# Varying a minibinder against a bacterial lipocalin-like protein

The binder covers a stretch of β-strands and adjoining loops on a bacterial lipocalin-like domain-containing protein. This surface mixes aliphatic and aromatic side chains with polar and charged ones. The binder itself is a helical miniprotein of 80 residues.

Target sequence: MSSSSSQRPWAGFLGTWVLIPESCNYEQGLPPRAGRYVISEAEGRLTFTIDWVDAAGASHQVTFSGIPDGEPARFAGGELADALAVSVPSARRLDSVAFRGGQALMFAERQLDDGGTMMRVVQQVKLPDGSRPTNVSLYRKHLPS

Starting binder sequence: SAGGVDLDRLERRFLERMERYLREWGLDPAPLRSRVIRYFRSAVAAFEAHGELTREAVEEYIRSLSFSPFTLSALANGDR

In silico complex, binder last:
């Protein structure tokens, strides 16, 4: 199995990331009380598992996956969103766009710092009035002890 | 309800806001109604369990969810 980083530009994103709750800067909605963001890979497919405790204290989890080739790929069971495109513009940036009926609904950008131990997540939702309120969060990589 | 927080009224308000939002995007809200209701009731249950169930807390929660990416993600994927 090759470990070449030039063939796996998303490698720096793999692992478990823990939300820094006080880092949240939300234009839309209330930030979660806690969060965990797991990014994993199998056979070139990235899987995102996001757990969070919302402002009320309720626990939620979502999981989604995609091949990071920049192409929208349809998925079943998504009544609000029906397709996802995942792209890796650089070794320090991992993007996704969720669609419905060919229309982009939600955007997520993930940016690593120089050390690869902090991940900034920027999320946007396109509103009917044309605005795109932006939510920013920082995650610290969970390092094995 | 009778305990000073009218949960039925707040649930209807939450549902109305979310359904209006979905329709403005050209989405049919009917298939998502049960998920929207469960989402709200889960939040109410959490507020109650933490001793934080007040009209003000629920109203802020309703206001915050109209456009939240986390709310949309939860509704879109529906993990159970």
């Amino acid at each position: 199995m090759s470990s070449s980083s030039s063939q796996r530009p998303w490698a720096g994103f793999l692992g478990t990331w823990v939300l820094i709750p006080e880092s949240c800067n939300y234009e839309q909605g209330l930030p979660p009380r806690a969060g965990r963001y797991v990014i994993s890979e199998a056979e070139g497919r990235l899987t995102f598992t996001i757990d969070w405790v919302d402002a009320a204290g309720a626990s939620h989890q979502v999981t989604f996956s995609g091949i990071p080739d920049g192409e929208p790929a349809r998925f079943a069971g998504g009544e609000l969103a029906d397709a996802l495109a995942v792209s890796v513009p650089s070794a320090r940036r991992l993007d996704s766009v969720a669609f419905r009926g060919g229309q982009a609904l939600m955007f997520a950008e993930r940016q690593l710092d120089d050390g690869g131990t902090m991940m900034r997540v920027v999320q946007q939702v396109k509103l009917p009035d044309g605005s795109r309120p932006t939510n920013v969060s920082l995650y610290r990589k969970h390092l094995p002890s | 309800s009778a305990g000073g927080v009218d949960l039925d009224r707040l649930e209807r308000r939450f549902l109305e806001r979310m359904e209006r939002y979905l329709r403005e995007w050209g989405l049919d809200p009917a298939p998502l109604r049960s998920r929207v209701i469960r989402y709200f009731r889960s939040a109410v249950a959490a507020f109650e369990a933490h001793g934080e169930l007040t009209r003000e807390a629920v109203e802020e929660y309703i206001r915050s969810l109209s456009f939240s990416p986390f709310t949309l993600s939860a509704l879109a994927n529906g993990d159970r």

All complexes here are modelled, and every effect on binding is computed from them, not measured. Each mutant is built on and compared with the template, meaning the best design so far.

## L27V

Binder L27 lies in a loop, against target L80 and R100. With L27V, binding is expected to increase relative to the starting template. Valine touches the same residues, so the contacts do not explain the gain, though the shorter side chain may fit the loop better. L27V is carried forward.

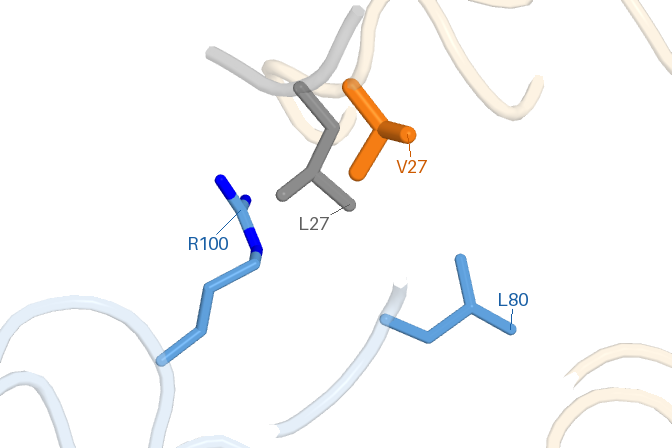
L27V beside target L80 and R100, with the old side chain gray, the new one orange and target residues blue. Each close-up shows one of several predicted models, with close polar atoms joined by dashes; the text counts only contacts that most of the models share.

## P31N+F70Y

P31 in helix 2 grazes target E79, while F70 in helix 4 rests on target Y26, P32 and W52. Once both changes are made, the binder is predicted to grip more loosely than the template. N31 stays marginal. Y70 keeps W52 and hydrogen-bonds to target Y139 but leaves Y26 and P32. Lost ring packing may be the cost, although neither change is tested alone. The template stands.

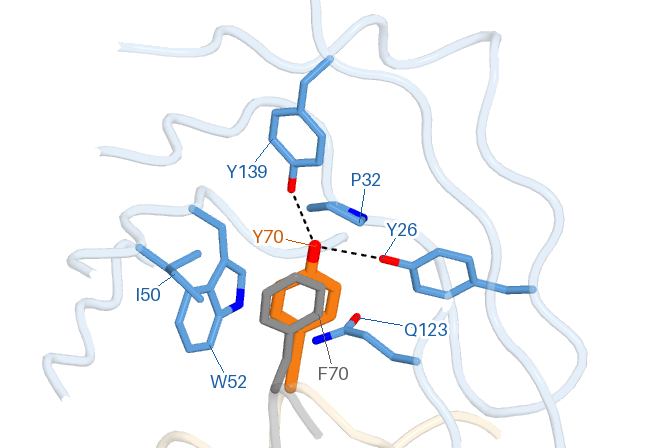
F70Y among target Y26, P32, W52 and Y139.

## S42K+F70H

S42 in helix 2 only brushes target A58, and F70 sits against target Y26, P32 and W52. For S42K+F70H, predicted binding is up on the template. K42 lies along A58 and hydrogen-bonds to the backbone of target S59, while H70 retains P32 and W52. Lysine's reach and histidine's compact polar ring could each help. Both changes are kept.

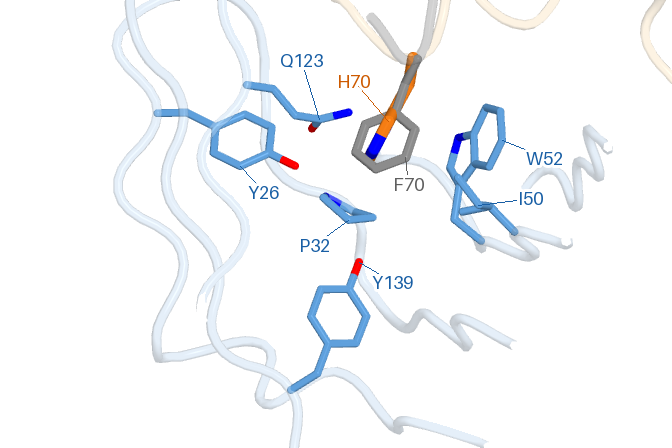
F70H among target Y26, P32, W52 and Q123.

## N77F

N77 in helix 4 makes only glancing contact with target T63. Binding of the N77F mutant is expected to rise above the template's. F77 settles against target F64 and F75, and the binder's tail, D79 and R80, gains hydrogen bonds to the backbone of target Q61. Covering an aromatic patch and securing the tail plausibly outweigh contacts lost at binder W25 and K42. N77F joins the template.

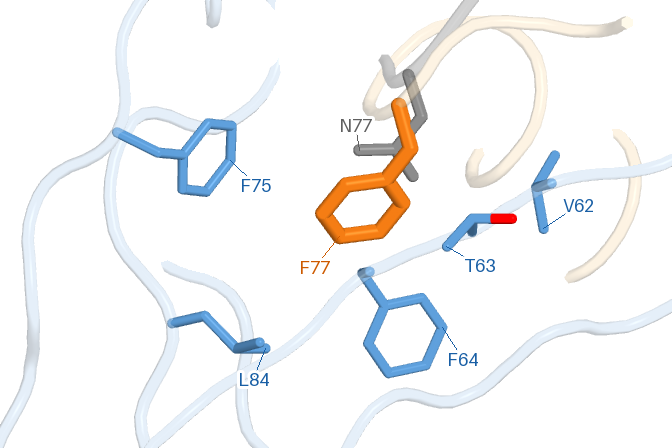
N77F near target T63, F64 and F75.

## L72I

L72 in helix 4 meets target L80, M106 and V125. Once it becomes isoleucine, the modelled grip is about as tight as the template's. I72 keeps M106 and V125 but loses L80, suggesting that this hydrophobic patch tolerates different branching. Leucine stays.

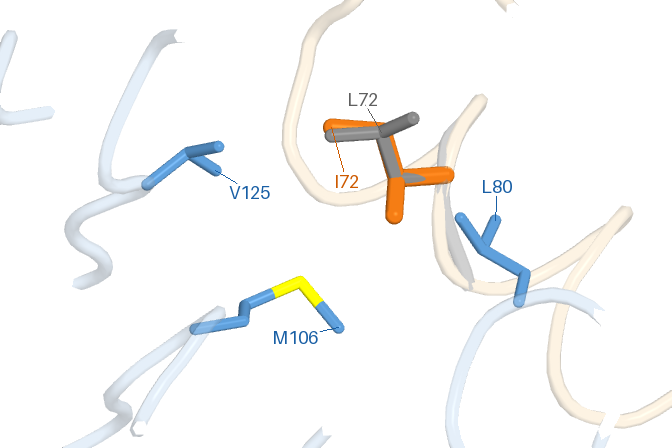
L72I beside target L80, M106 and V125.

## H50L

H50 in helix 2 skims target A56 and G57. H50L leaves predicted binding flat against the template. Leucine hardly reaches target R33 and A56, so the position is probably too peripheral for added hydrophobicity to matter. The change is not kept.

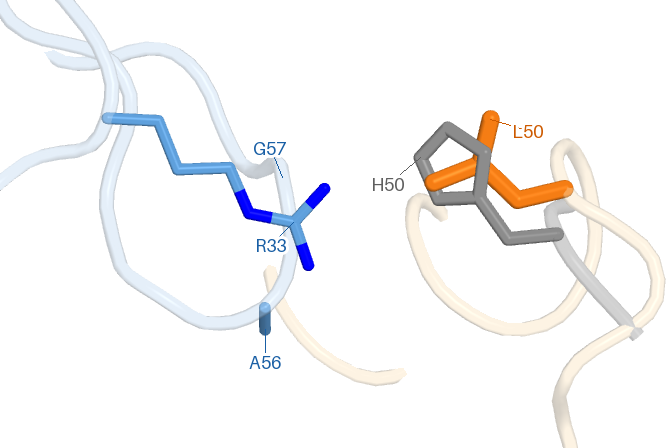
H50L near target R33, A56 and G57.

## L65A

L65 in helix 3 has no lasting contact with the target. With L65A, binding is expected to increase over the template. Alanine makes no steady contact either, but binder W25 regains a hydrogen bond to the backbone of target K126 and binder L32 meets target L80, while some other packing is lost. The benefit seems indirect, perhaps from the helices settling differently. L65A is carried forward.

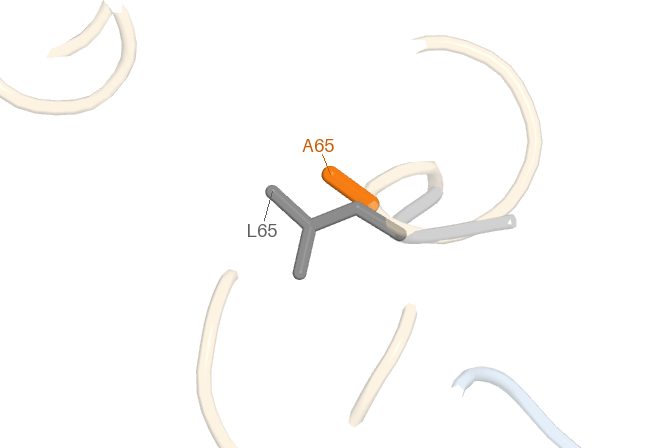
L65A, with no target residue close enough to draw.

## L72Y

Binder L72 now touches target L80 and V125. Once L72Y is made, the binder is predicted to hold about as tightly as the template. Tyrosine adds target A81, L105 and M106 and a hydrogen bond to the L80 backbone. However, binder V27 leaves L80 and binder D79 loses its hydrogen bond to target H60, so gains and losses may cancel. The template keeps L72.

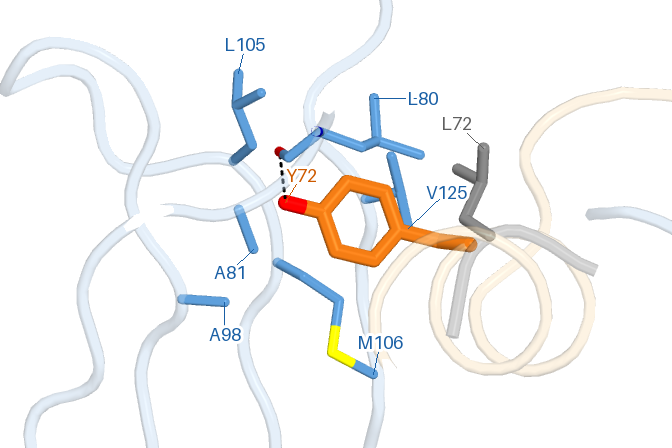
L72Y among target L80, A81, L105, M106 and V125.

## D79N

D79 in the binder's tail hydrogen-bonds to target H60 and the backbone of Q61. For D79N, computed binding is down from the template. Asparagine merely brushes target Q61 and T63, and binder R80 loses its backbone pairing with Q61. Since the side chains are similar in size, the carboxylate likely holds the tail on this strand. D79 stays.

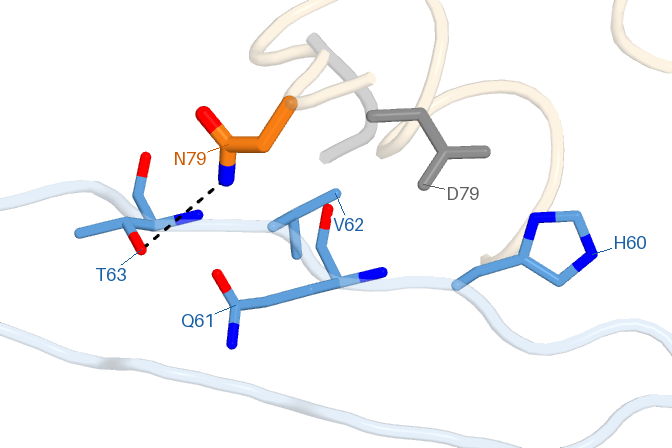
D79N along target H60, Q61, V62 and T63.

## G78S

Binder G78, in the loop after helix 4, lightly touches target Q61 and V62. With serine here, binding is expected to fall below the template's. S78 gains no real contact, and neighbouring D79 loses target H60. Glycine may allow a backbone turn that positions the aspartate. The change is dropped.

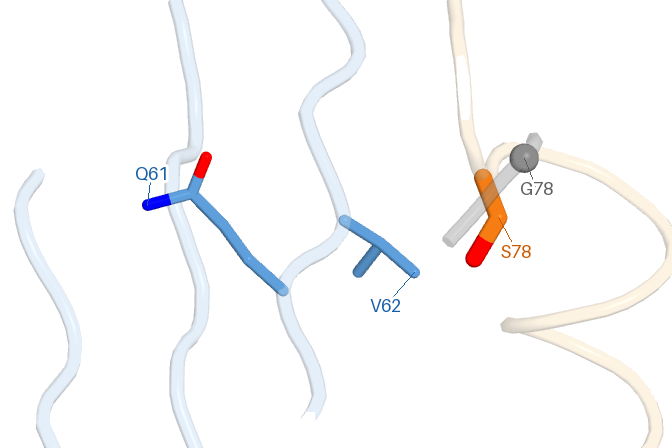
G78S beside target Q61 and V62.

## F47R

F47 in helix 2 leans on target A56. Once F47R is made, the predicted grip is looser than the template's. Arginine still reaches A56 but brings its positive charge close to target R33, making repulsion the likely cause. F47 remains.

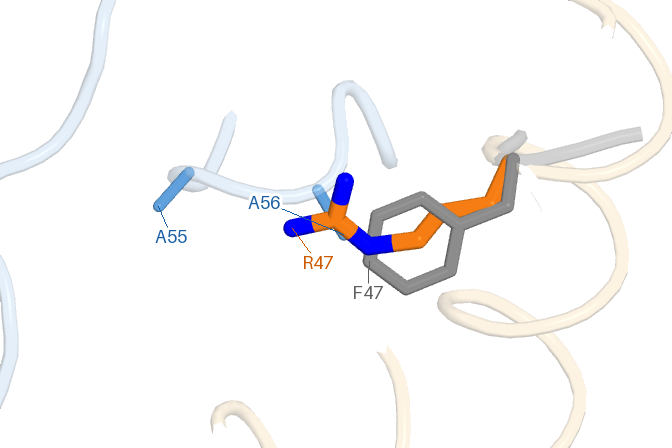
F47R near target A55 and A56.

## P31Y+Y39R+P69W

In helix 2, P31 touches target E79 and Y39 touches target H60. P69 in helix 4 nestles among target Q28, Q123, V125 and N135. For this mutant, predicted binding is far below the template's.

Y31 and R39 scarcely engage the target. W69 reaches target I50, M106 and the F107 backbone but leaves Q28 and N135, while binder W25 loses packing and its hydrogen bond to target K126. A bulky indole in proline's place may shift the whole interface, though the helix 2 changes could share the blame. None is kept.

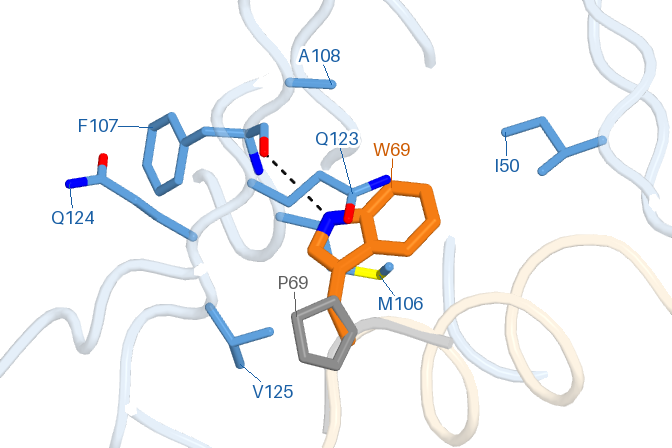
P69W among target I50, M106, F107, Q123 and V125.

## E24D+A43G+Y61F

E24 in helix 1 touches target P128, and A43 in helix 2 grazes target A56 and A58. Y61 in helix 3 rests on A56 and hydrogen-bonds to target D54. With these changes together, binding is expected to decrease relative to the template. The contacts persist except for the bond to D54, which needs the tyrosine hydroxyl. That loss is a plausible cause, but glycine and aspartate may also weaken their helices. The template is unchanged.

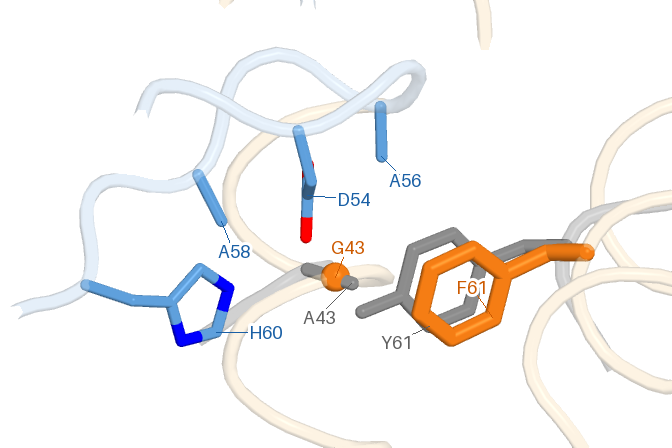
Y61F and A43G near target D54, A56 and A58.

## H70E

Binder H70 lies against target Y26, P32 and W52 and hydrogen-bonds to Y26. Once H70E is made, the modelled grip roughly matches the template's. Glutamate loses P32 but keeps the rest, including the hydrogen bond, so a ring appears dispensable here. H70 is retained.

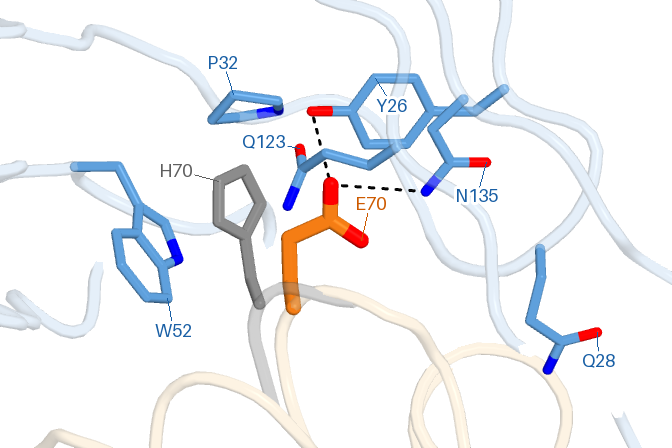
H70E among target Y26, P32 and W52.

## S73V+A76Y

In helix 4, S73 sits at the fringe of target W52, V62 and M106, and A76 touches target L80. S73V+A76Y takes predicted binding down from the template. V73 engages V62 and M106, and Y76 spreads over target L80, A81, A98 and M106. The added packing does not explain the decline, though the extra bulk or valine's poor helix propensity might. Neither change is kept.

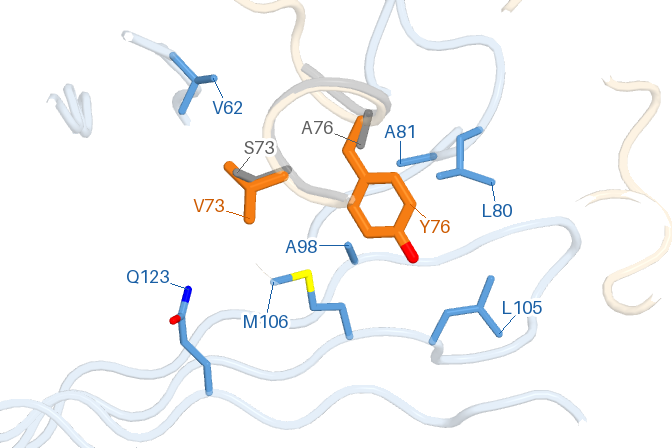
A76Y and S73V near target V62, L80, A81, A98 and M106.

## Y21L+W25Y+F67G

In helix 1, Y21 has no steady partner, while W25 covers target L80, L105, V125 and P128 and bonds to the K126 backbone. Binder loop residue F67 touches target L127 and makes a backbone hydrogen bond to target Q28. For this mutant, binding is expected to increase over the template.

L21 now meets P128. Y25 trades V125 for L127 and keeps the K126 bond. G67 makes little contact, but binder E60 and S64 gain packing on target L30 and G29, respectively. Smaller side chains may let the binder settle onto these loops, although no single change can be credited. All are carried forward.

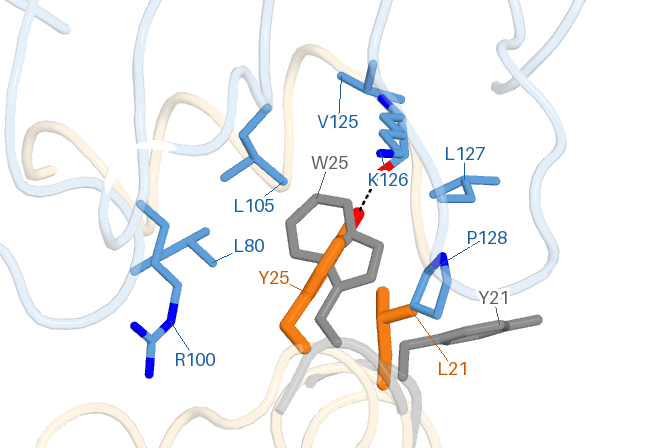
W25Y and Y21L near target L80, L105, K126, L127 and P128.

## K42I

Binder K42 hydrogen-bonds to the backbone of target S59. Once K42I is made, the binder is predicted to hold more loosely than the template. Isoleucine rests on target A58, but its side chain cannot donate that bond, and a new salt bridge from binder R35 to target E79 apparently does not compensate. Serine also lacked the S59 bond, which suggests that both length and a donor matter. K42 stays.

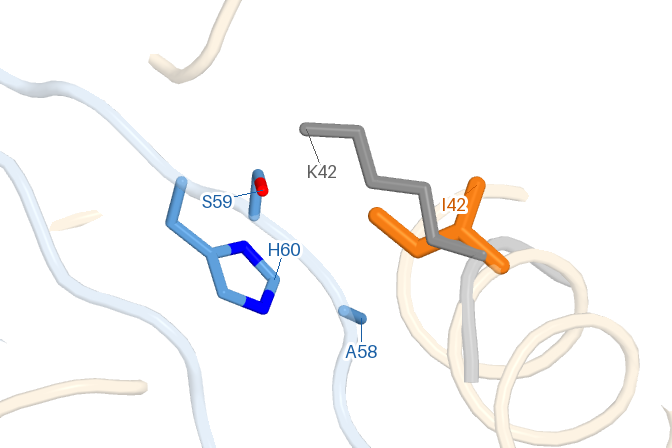
K42I beside target A58, S59 and H60.

## Y21L+W25Y+L27V+S42K+L65A+F67G+F70H+N77F

The best design of the series combines these changes. Its predicted binding is far better than the starting design's, and its interface is modelled with confidence.

Final binder sequence: SAGGVDLDRLERRFLERMERLLREYGVDPAPLRSRVIRYFRKAVAAFEAHGELTREAVEEYIRSASGSPHTLSALAFGDR

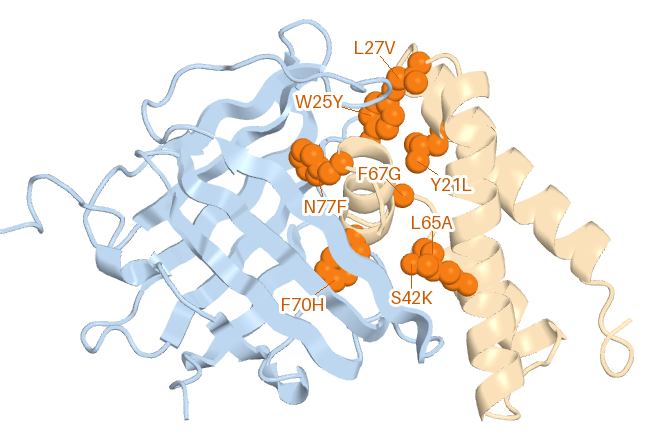
The final complex, with the target pale blue, the binder pale orange and side chains that differ from the start as orange spheres.

## What this target wants from a binder

The predictions favor an aromatic ring at binder position 77, against target F64 and F75, and valine over leucine at 27. They also favor keeping polar links to the target's strands: K42 to the S59 backbone, D79 to H60 and Q61 with glycine before it, and probably Y61 to D54. Binder position 25 carries a hydrogen-bonding aromatic throughout, linked to the target K126 backbone. Alanine is preferred to leucine at 65, and binder L21, Y25 and G67 are favored as a group.

Binder position 70 accepts histidine or glutamate, 72 accepts leucine, isoleucine or tyrosine, and 50 accepts histidine or leucine. The predictions argue against positive charge at 47, near target R33. On the less certain evidence of combined changes, they also argue against added bulk at binder positions 69, 73 and 76, even where it creates new contacts.